A phenylalanine on a loop, directly after a glutamate, marks the binding site on this target, a Fis family transcriptional regulator from Gammaproteobacteria. The binder is a helical minibinder of 89 residues. Every structure and binding outcome here is computed, and none has been checked by experiment.

Target sequence: MRKSDKKINNNIRNILNQVCEQALIEVKNFVWLTHLVNYDKFPASLTIVCVFEFNDDLVQAKKSGSEAFLSDLIVKKLSTLNIKVKPEKQIIFDTEQNCENEHNGNWQLRLQP

Starting binder sequence: QSEVQKTRKKNDGNLKADPQTPYGITLYILLSERRLVSLKAEMAALKADGGAAAKVELEVKKKQYAFREKKIKKLKKQLKREEAKEAAQ

Backbone model:
Amino acid sequence: MRKSDKKINNNIRNILNQVCEQALIEVKNFVWLTHLVNYDKFPASLTIVCVFEFNDDLVQAKKSGSEAFLSDLIVKKLSTLNIKVKPEKQIIFDTEQNCENEHNGNWQLRLQP
Amino acid sequence: QSEVQKTRKKNDGNLKADPQTPYGITLYILLSERRLVSLKAEMAALKADGGAAAKVELEVKKKQYAFREKKIKKLKKQLKREEAKEAAQ
């Protein structure tokens, strides 16, 4: 990783930690988020994966507007770093339930392309 | 090799998830335990109702309770591992 990529990655991690902490408090049944990036194709490769506990929690989050709230928060926070993302392509919602059913709870395996 | 380094590998065509920090895992555990208390109260209310719809909903919540308990146990083990990694830095 180049030194400039390492600095960008640290800034993204810090901003997304702020998002995660706010979402843990304000978004019902949100549990954590992470990011994936290939810096040779940055920022288009930046993918944020937002994890809820159960699939029904995502259904309810769509109905209540919590999914849109979280998406908008991520976009706004990343824009403070001058990082523009297309939320419909780069912000992904998933569940612990799906990971358990499909990958025995192994997120590293599930999130590999 | 650290798990952090594995999750931030360069552009070799491999994208890896960033591992949760001990702080993030702790917060997940605490909020999940609070959620278990709330869920237990909901299940008690459904048992007291006893109607056909309440019995169906109760079975769904029992499965959610068991799932969350197992996840909390896994997270507590993961937290001990991540804390040990930090102490060994």

That phenylalanine, target Phe54, faces the binder's third helix. The second helix lies against target Glu21, Leu24, Val31 and Trp32, and the loop before it reaches target Leu36 and Leu111. Each trial is built on and compared with the parent sequence, meaning the best design so far. All changes are in the binder.

## Trial 1

Good or bad for predicted binding: p.Leu15Phe, p.Asp18Leu and p.Lys71Gly together?

Result: Bad. In the parent, loop residue Leu15 rests on target Leu36, Asp18 has no consistent partner, and Lys71 in helix 3 forms a salt bridge with target Glu96. Glycine cannot make that bridge, but the variant has no reliable placement on the target, and the loss cannot be assigned to one change.

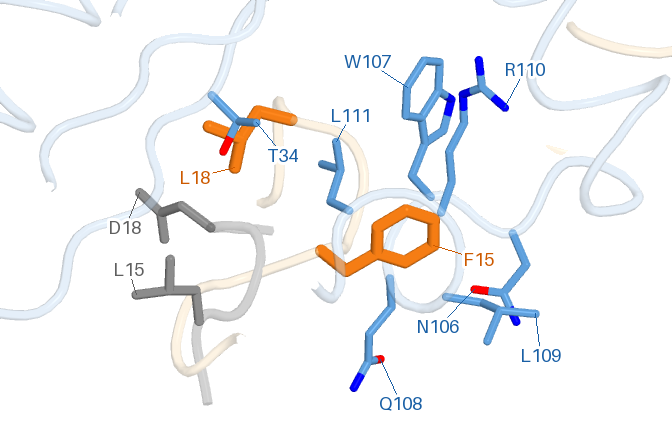
Changes p.Leu15Phe and p.Asp18Leu are overlaid on the parent's pose near target Thr34, Trp107 and Leu111, with old side chains gray, new ones orange and target residues blue. Each close-up shows one of several predicted models, with close polar atoms joined by dashes; some don't hold up in repeat predictions, and the text doesn't count them.

## Trial 2

For predicted binding, is the p.Lys71Glu variant an upgrade or a downgrade?

Result: A large downgrade. The binder's positive partner for target Glu96 becomes negative, and the modelled complex is uncertain. Repulsion from target Glu96 and nearby Glu100 probably adds to the cost of losing the salt bridge.

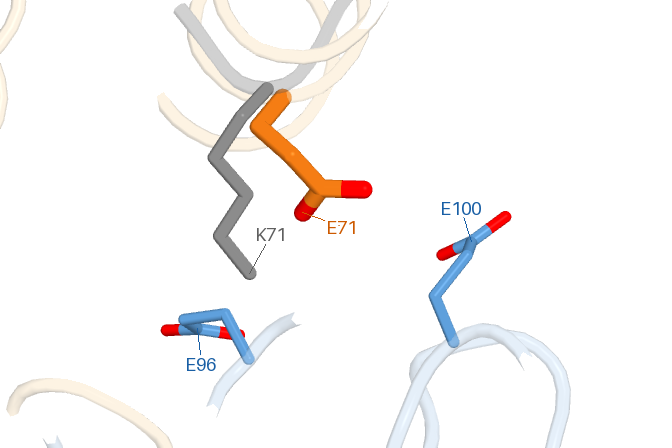
Change p.Lys71Glu is overlaid on the parent's pose beside target Glu96 and Glu100.

## Trial 3

Is the p.Ala17Glu variant worth pursuing for binding?

Result: No, it is predicted to bind far worse. Ala17 in the binder's loop sits against target Leu111, whereas the glutamate variant finds no convincing fit. A longer, charged side chain may be hard to accommodate beside that nonpolar residue.

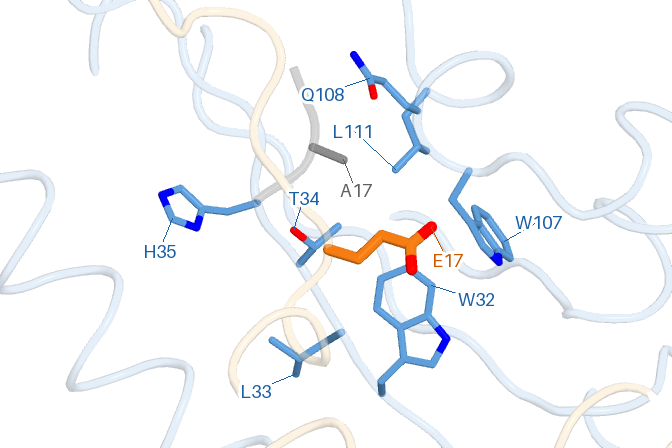
Change p.Ala17Glu is overlaid on the parent's pose near target Thr34, His35 and Leu111.

## Trial 4

Is p.Lys16Phe tolerated without loss of predicted affinity?

Result: No, predicted affinity falls. Binder Lys16 lies in the loop with no regular target contact, yet phenylalanine here leaves the binding arrangement in doubt. The contacts do not explain this loss.

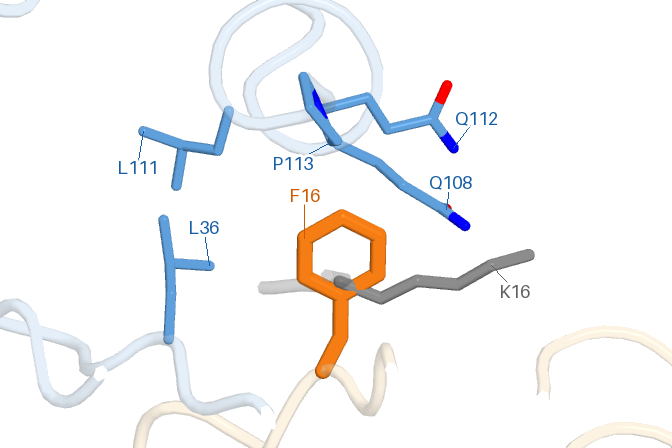
Change p.Lys16Phe appears with target Leu36, Leu111 and Pro113.

## Trial 5

Good or bad for predicted binding: p.Arg8Lys, p.Arg35Gln and p.Phe67Thr together?

Result: Very bad. The parent's Phe67, in helix 3, nestles among target Phe54, Glu96, Gln97 and Glu100. Binder Arg8 has no stable partner, and Arg35 only grazes target Asn29. Losing the aromatic ring is a plausible cause, though the changes are not separated and the variant's position is unresolved.

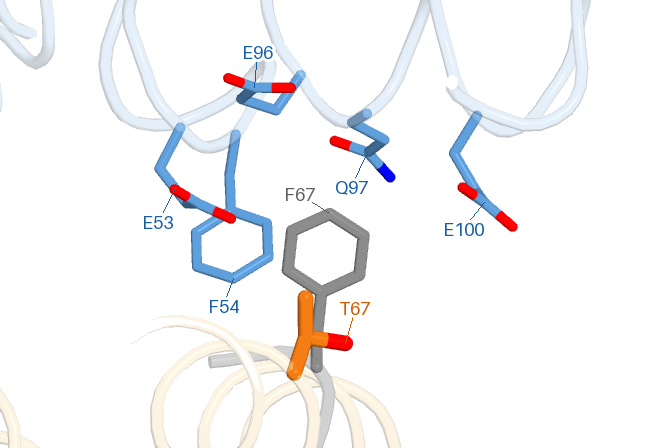
Change p.Phe67Thr appears with target Phe54, Glu96, Gln97 and Glu100.

## Trial 6

Is the variant with p.Arg8Trp, p.Asn11Ser and p.Ala17Gln a predicted upgrade or downgrade?

Result: Neither; a sideways move. The binder shifts, and previously unengaged positions in helix 1 find partners: Trp8 meets target Leu36, and Ser11 hydrogen-bonds to target His35. Binder residue 17 leaves target Leu111 for Cys20 and Leu24. The new contacts bring no clear net benefit, so the parent sequence stays.

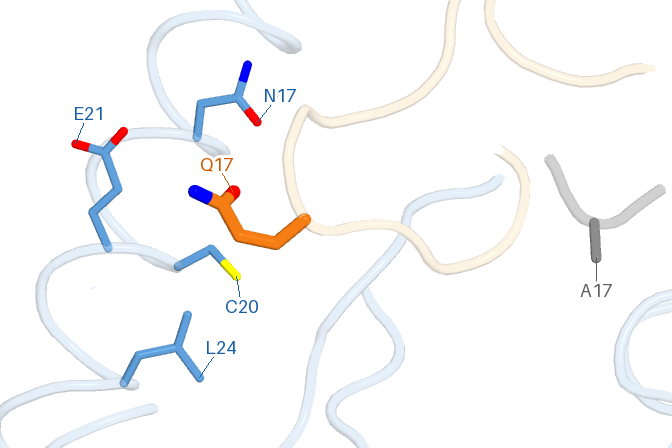
Change p.Ala17Gln appears near target Cys20 and Leu24, with the parent overlaid on the new pose.

## Trial 7

Is the p.Phe67Lys variant worth pursuing for binding?

Result: No, it is expected to bind far worse. Lysine might seem a match for target Glu96 and Glu100, but no dependable complex emerges. A flexible, charged chain apparently cannot replace the broad ring lying against these residues and target Phe54.

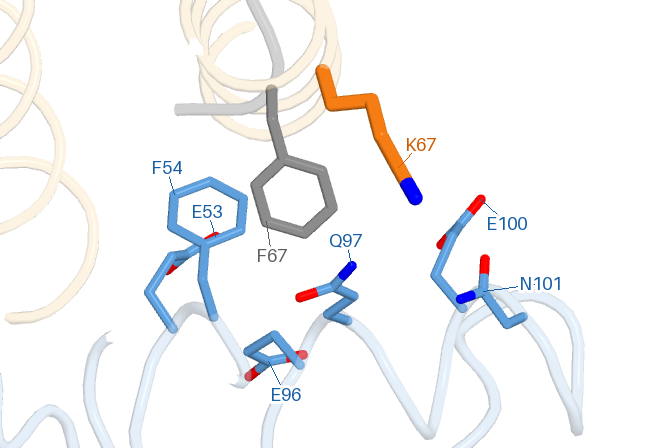
Change p.Phe67Lys is shown among target Glu53, Phe54, Glu96 and Glu100.

## Trial 8

Is p.Leu15Gln tolerated without loss of predicted affinity?

Result: No, computed affinity drops. The parent's Leu15 makes a hydrophobic contact with target Leu36. Polar glutamine presumably suits that surface less well, although the variant's structure is too uncertain to show how.

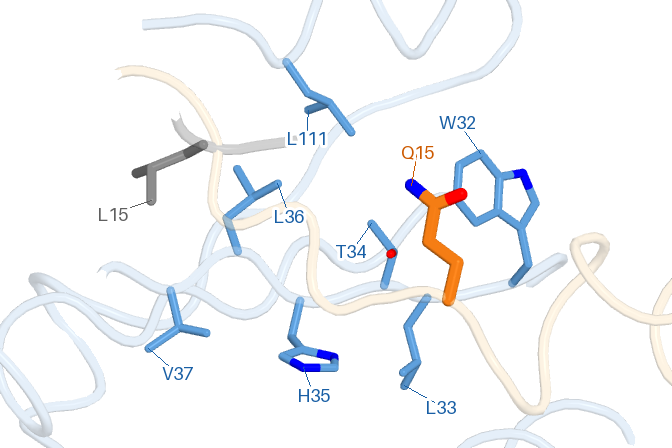
Change p.Leu15Gln is overlaid on the parent's pose near target His35, Leu36 and Val37.

## Trial 9

Good or bad for predicted binding: p.Arg8Gln?

Result: Neither good nor bad. Arg8 in helix 1 has no lasting contact, while glutamine touches target Asn38 as the binder repositions. This exchange of polar side chains makes little difference and is not carried forward.

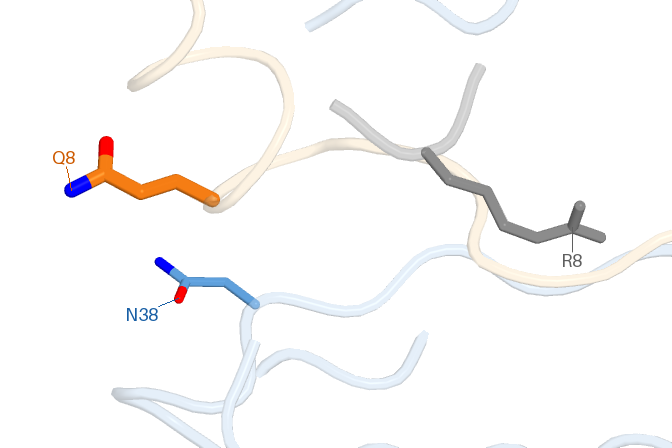
Change p.Arg8Gln appears beside target Asn38, with the parent overlaid on the new pose.

## Trial 10

For predicted binding, is the p.Gly24Gln variant an upgrade or a downgrade?

Result: A large upgrade. Glycine in helix 2 offers the target no side chain, whereas glutamine hydrogen-bonds to target Asn17 and lies against Cys20, probably filling a gap. The binder also shifts, bringing its Ala17 onto target Leu36 and its Asp18 into a salt bridge with target Arg13. This variant becomes the parent sequence.

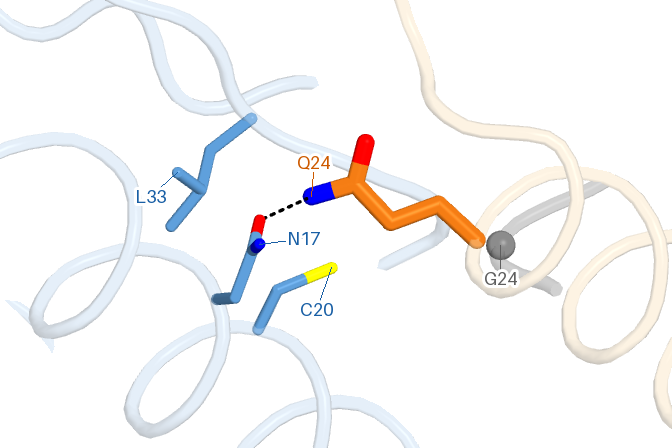
Change p.Gly24Gln appears with target Asn17, Cys20 and Leu33.

## Trial 11

Is the p.Gln24Asn variant worth pursuing for binding?

Result: No, its modelled binding is far worse. Asparagine keeps the amide but is one methylene shorter, and the binder no longer settles into a clear position. This suggests that reach matters for engaging target Asn17 and Cys20.

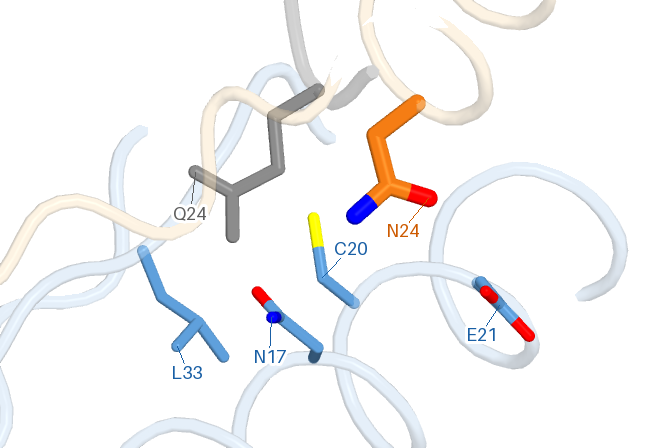
Change p.Gln24Asn appears with target Asn17, Cys20 and Glu21.

## Trial 12

Is p.Gln24Asp tolerated without loss of predicted affinity?

Result: No, predicted affinity falls sharply. No trustworthy complex forms in the model. Like asparagine, aspartate may be too short to reproduce glutamine's contacts with target Asn17 and Cys20, and it also brings negative charge toward a helix bearing target Glu21.

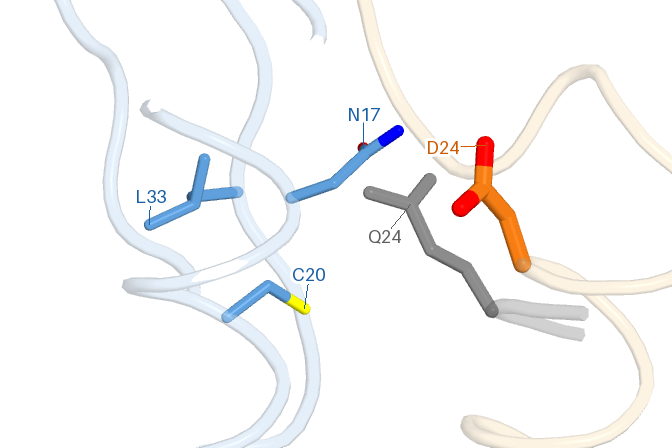
Change p.Gln24Asp is overlaid on the parent's pose beside target Asn17, Cys20 and Leu33.

## Trial 13

Good or bad for predicted binding: p.Arg35Ala?

Result: Very bad. Arg35 in helix 2 only brushes target Asn29, Phe30, Val31 and Glu53, and alanine holds no contact. The binder moves, gaining contacts along helix 1 while its Ala17 loses target Leu36. Arginine's charge may help orient it near acidic target residues, but the contacts alone hardly explain so large a loss.

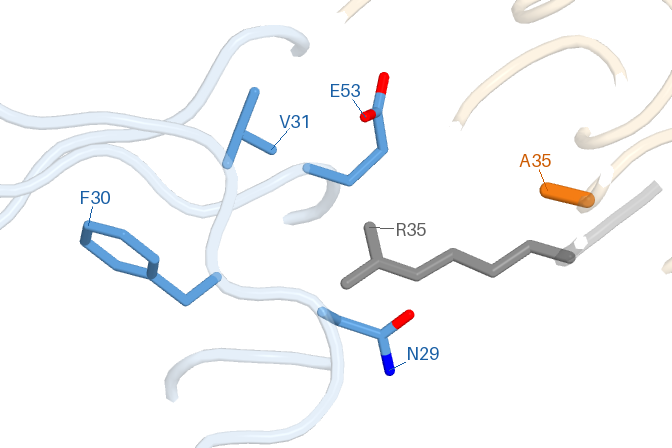
Change p.Arg35Ala appears with target Asn29, Phe30, Val31 and Glu53.

## Trial 14

For predicted binding, is the p.Phe67Ile variant an upgrade or a downgrade?

Result: A steep downgrade. Isoleucine is hydrophobic too, yet the variant cannot be placed reliably. Taken with the lysine result, this suggests that the surface around target Phe54 and Gln97 favors phenylalanine's flat shape.

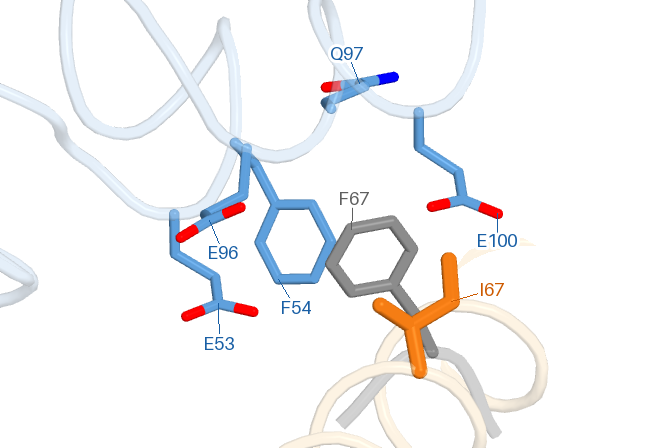
Change p.Phe67Ile is shown among target Phe54, Glu96, Gln97 and Glu100.

## Trial 15

Is the variant with p.Asn14Ile, p.Tyr28Leu and p.Gln64Met worth pursuing for binding?

Result: No, it is predicted to bind far worse. Tyr28 in helix 2 lies against target Val31 and Trp32 and hydrogen-bonds to Glu96. In the shifted complex, leucine keeps target Val31 and adds Leu24, but loses Trp32 and the hydrogen bond. Binder residue 14 still skims target Val37, and residue 64 still meets target Phe54. The missing tyrosine is therefore a likely cause, though not an isolated one.

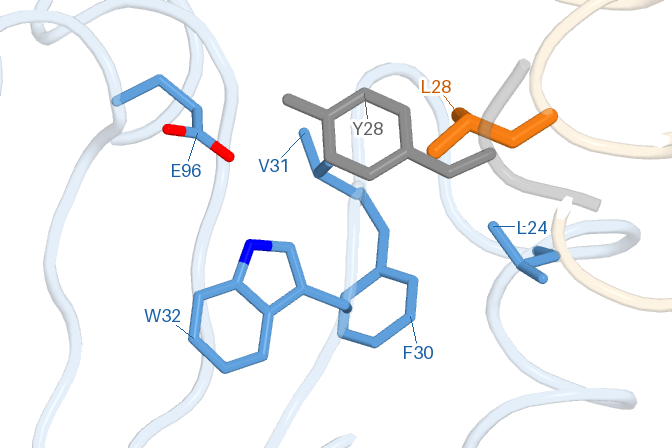
Change p.Tyr28Leu appears with target Leu24, Val31, Trp32 and Glu96.

## Trial 16

Are p.Ala17Lys, p.Leu27Val and p.Phe67Tyr together tolerated without loss of predicted affinity?

Result: No, much predicted affinity is lost. Lysine puts a charge where alanine meets target Thr34, Leu36 and Leu111. Valine shortens the helix 2 side chain touching target Leu24, and tyrosine adds a hydroxyl to the ring beside target Phe54. With the variant's geometry uncertain, any of these could contribute.

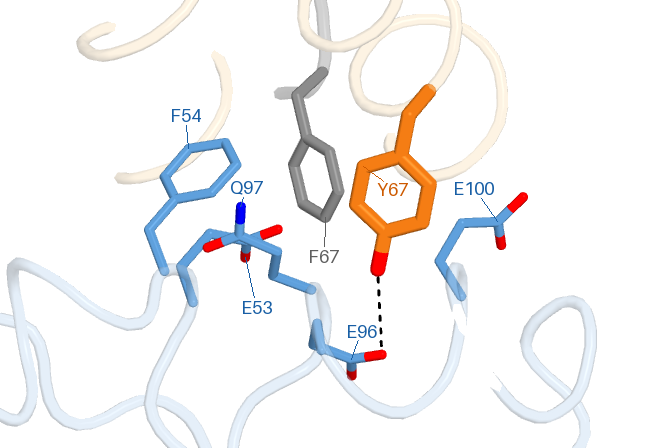
Change p.Phe67Tyr appears with target Glu53, Phe54, Glu96 and Gln97.

## Trial 17

Good or bad for predicted binding: p.Arg8Leu?

Result: Good. Where arginine has no settled contact, leucine tucks against target Leu36, Thr47, Leu111 and Pro113. Elsewhere in helix 1, Gln5 gains target Arg110 and the Gln112 backbone, and Thr7 gains target Ile92. Binder Lys74 loses its salt bridge to target Glu100. A medium-sized hydrophobic side chain seems to suit this largely nonpolar patch, and the change joins the parent sequence.

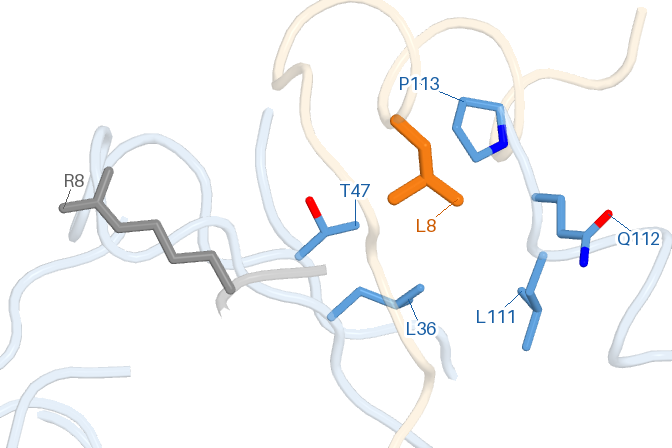
Change p.Arg8Leu appears among target Leu36, Thr47, Leu111 and Pro113, with the preceding parent overlaid on the new pose.

## Trial 18

Is the variant with p.Asp12Gly, p.Asp18Thr and p.Arg68Val a predicted upgrade or downgrade?

Result: An upgrade. The changes give up salt bridges to target Lys41, Arg13 and Glu53, respectively. In the loop, Gly12 and Thr18 preserve the backbone hydrogen bonds, and Thr18 adds a hydrogen bond to target His35. Val68 in helix 3 rests on target Phe54, while binder Tyr28 switches its hydrogen bond from target Glu96 to Glu53. The new contacts may outweigh the lost charge pairs, but no single change earns the credit. All three enter the parent sequence.

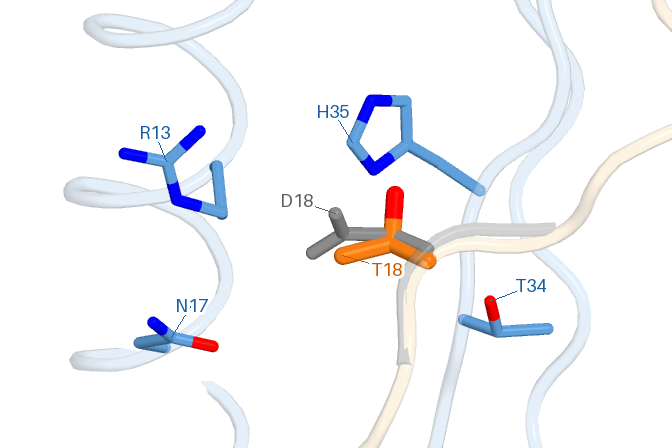
Change p.Asp18Thr appears with target Arg13, Thr34 and His35.

## Trial 19

Is the variant with p.Gln20Leu, p.Gln64Tyr and p.Val68Met worth pursuing for binding?

Result: No, it is expected to bind worse. Binder loop residue 20 still touches target Trp32, residues 64 and 68 still meet target Phe54, and Met68 also reaches target Glu53. However, binder Gln24 loses target Leu24, and binder Phe67 loses target Glu53. Bulkier side chains may crowd the area around target Phe54, though the combined changes leave the cause open.

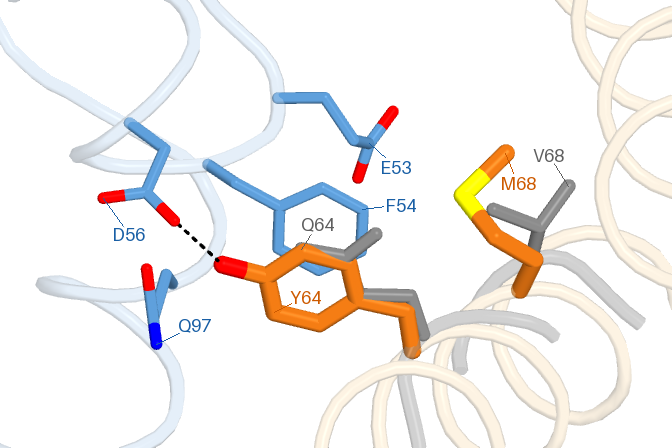
Changes p.Gln64Tyr and p.Val68Met appear with target Glu53, Phe54, Asp56 and Gln97.

## What this target wants

The best design is the one from trial 18, predicted to bind far better than the start. It carries p.Arg8Leu, p.Asp12Gly, p.Asp18Thr, p.Gly24Gln and p.Arg68Val, and its interface is modelled with confidence.

Final binder sequence: QSEVQKTLKKNGGNLKATPQTPYQITLYILLSERRLVSLKAEMAALKADGGAAAKVELEVKKKQYAFVEKKIKKLKKQLKREEAKEAAQ

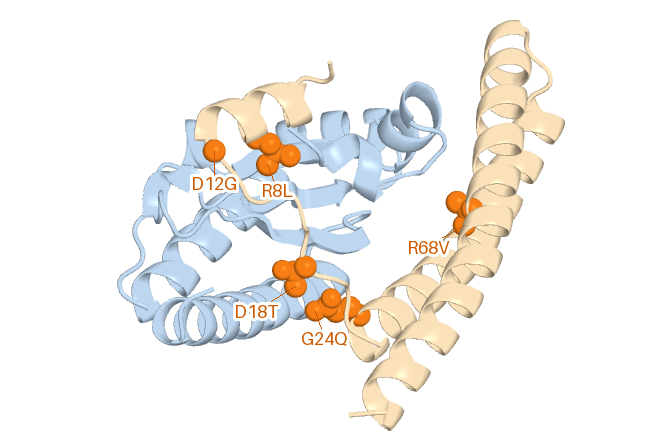
The whole final complex shows the target in pale blue and the binder in pale orange, with side chains that differ from the start as orange spheres.

In the binder's first helix, the predictions favor leucine at position 8, facing target Leu36, Leu111 and Pro113. In the loop, they favor a small, uncharged Ala17 and backbone hydrogen bonds to target Thr34, His35 and Asn38. Binder Gly12 and Thr18 are supported only as a set with Val68.

In helix 2, they favor glutamine at position 24, whose amide reaches target Asn17, along with keeping Arg35 and probably Tyr28. In helix 3, they favor the ring of Phe67 against target Phe54 and the positive charge of Lys71 beside target Glu96.

The predictions argue against shorter side chains at binder position 24, glutamate at 17 or 71, glutamine at 15, and nonaromatic replacements at 67. They also advise care with lightly engaged residues such as binder Lys16 and Arg35, where a change can cost more than the visible contacts suggest.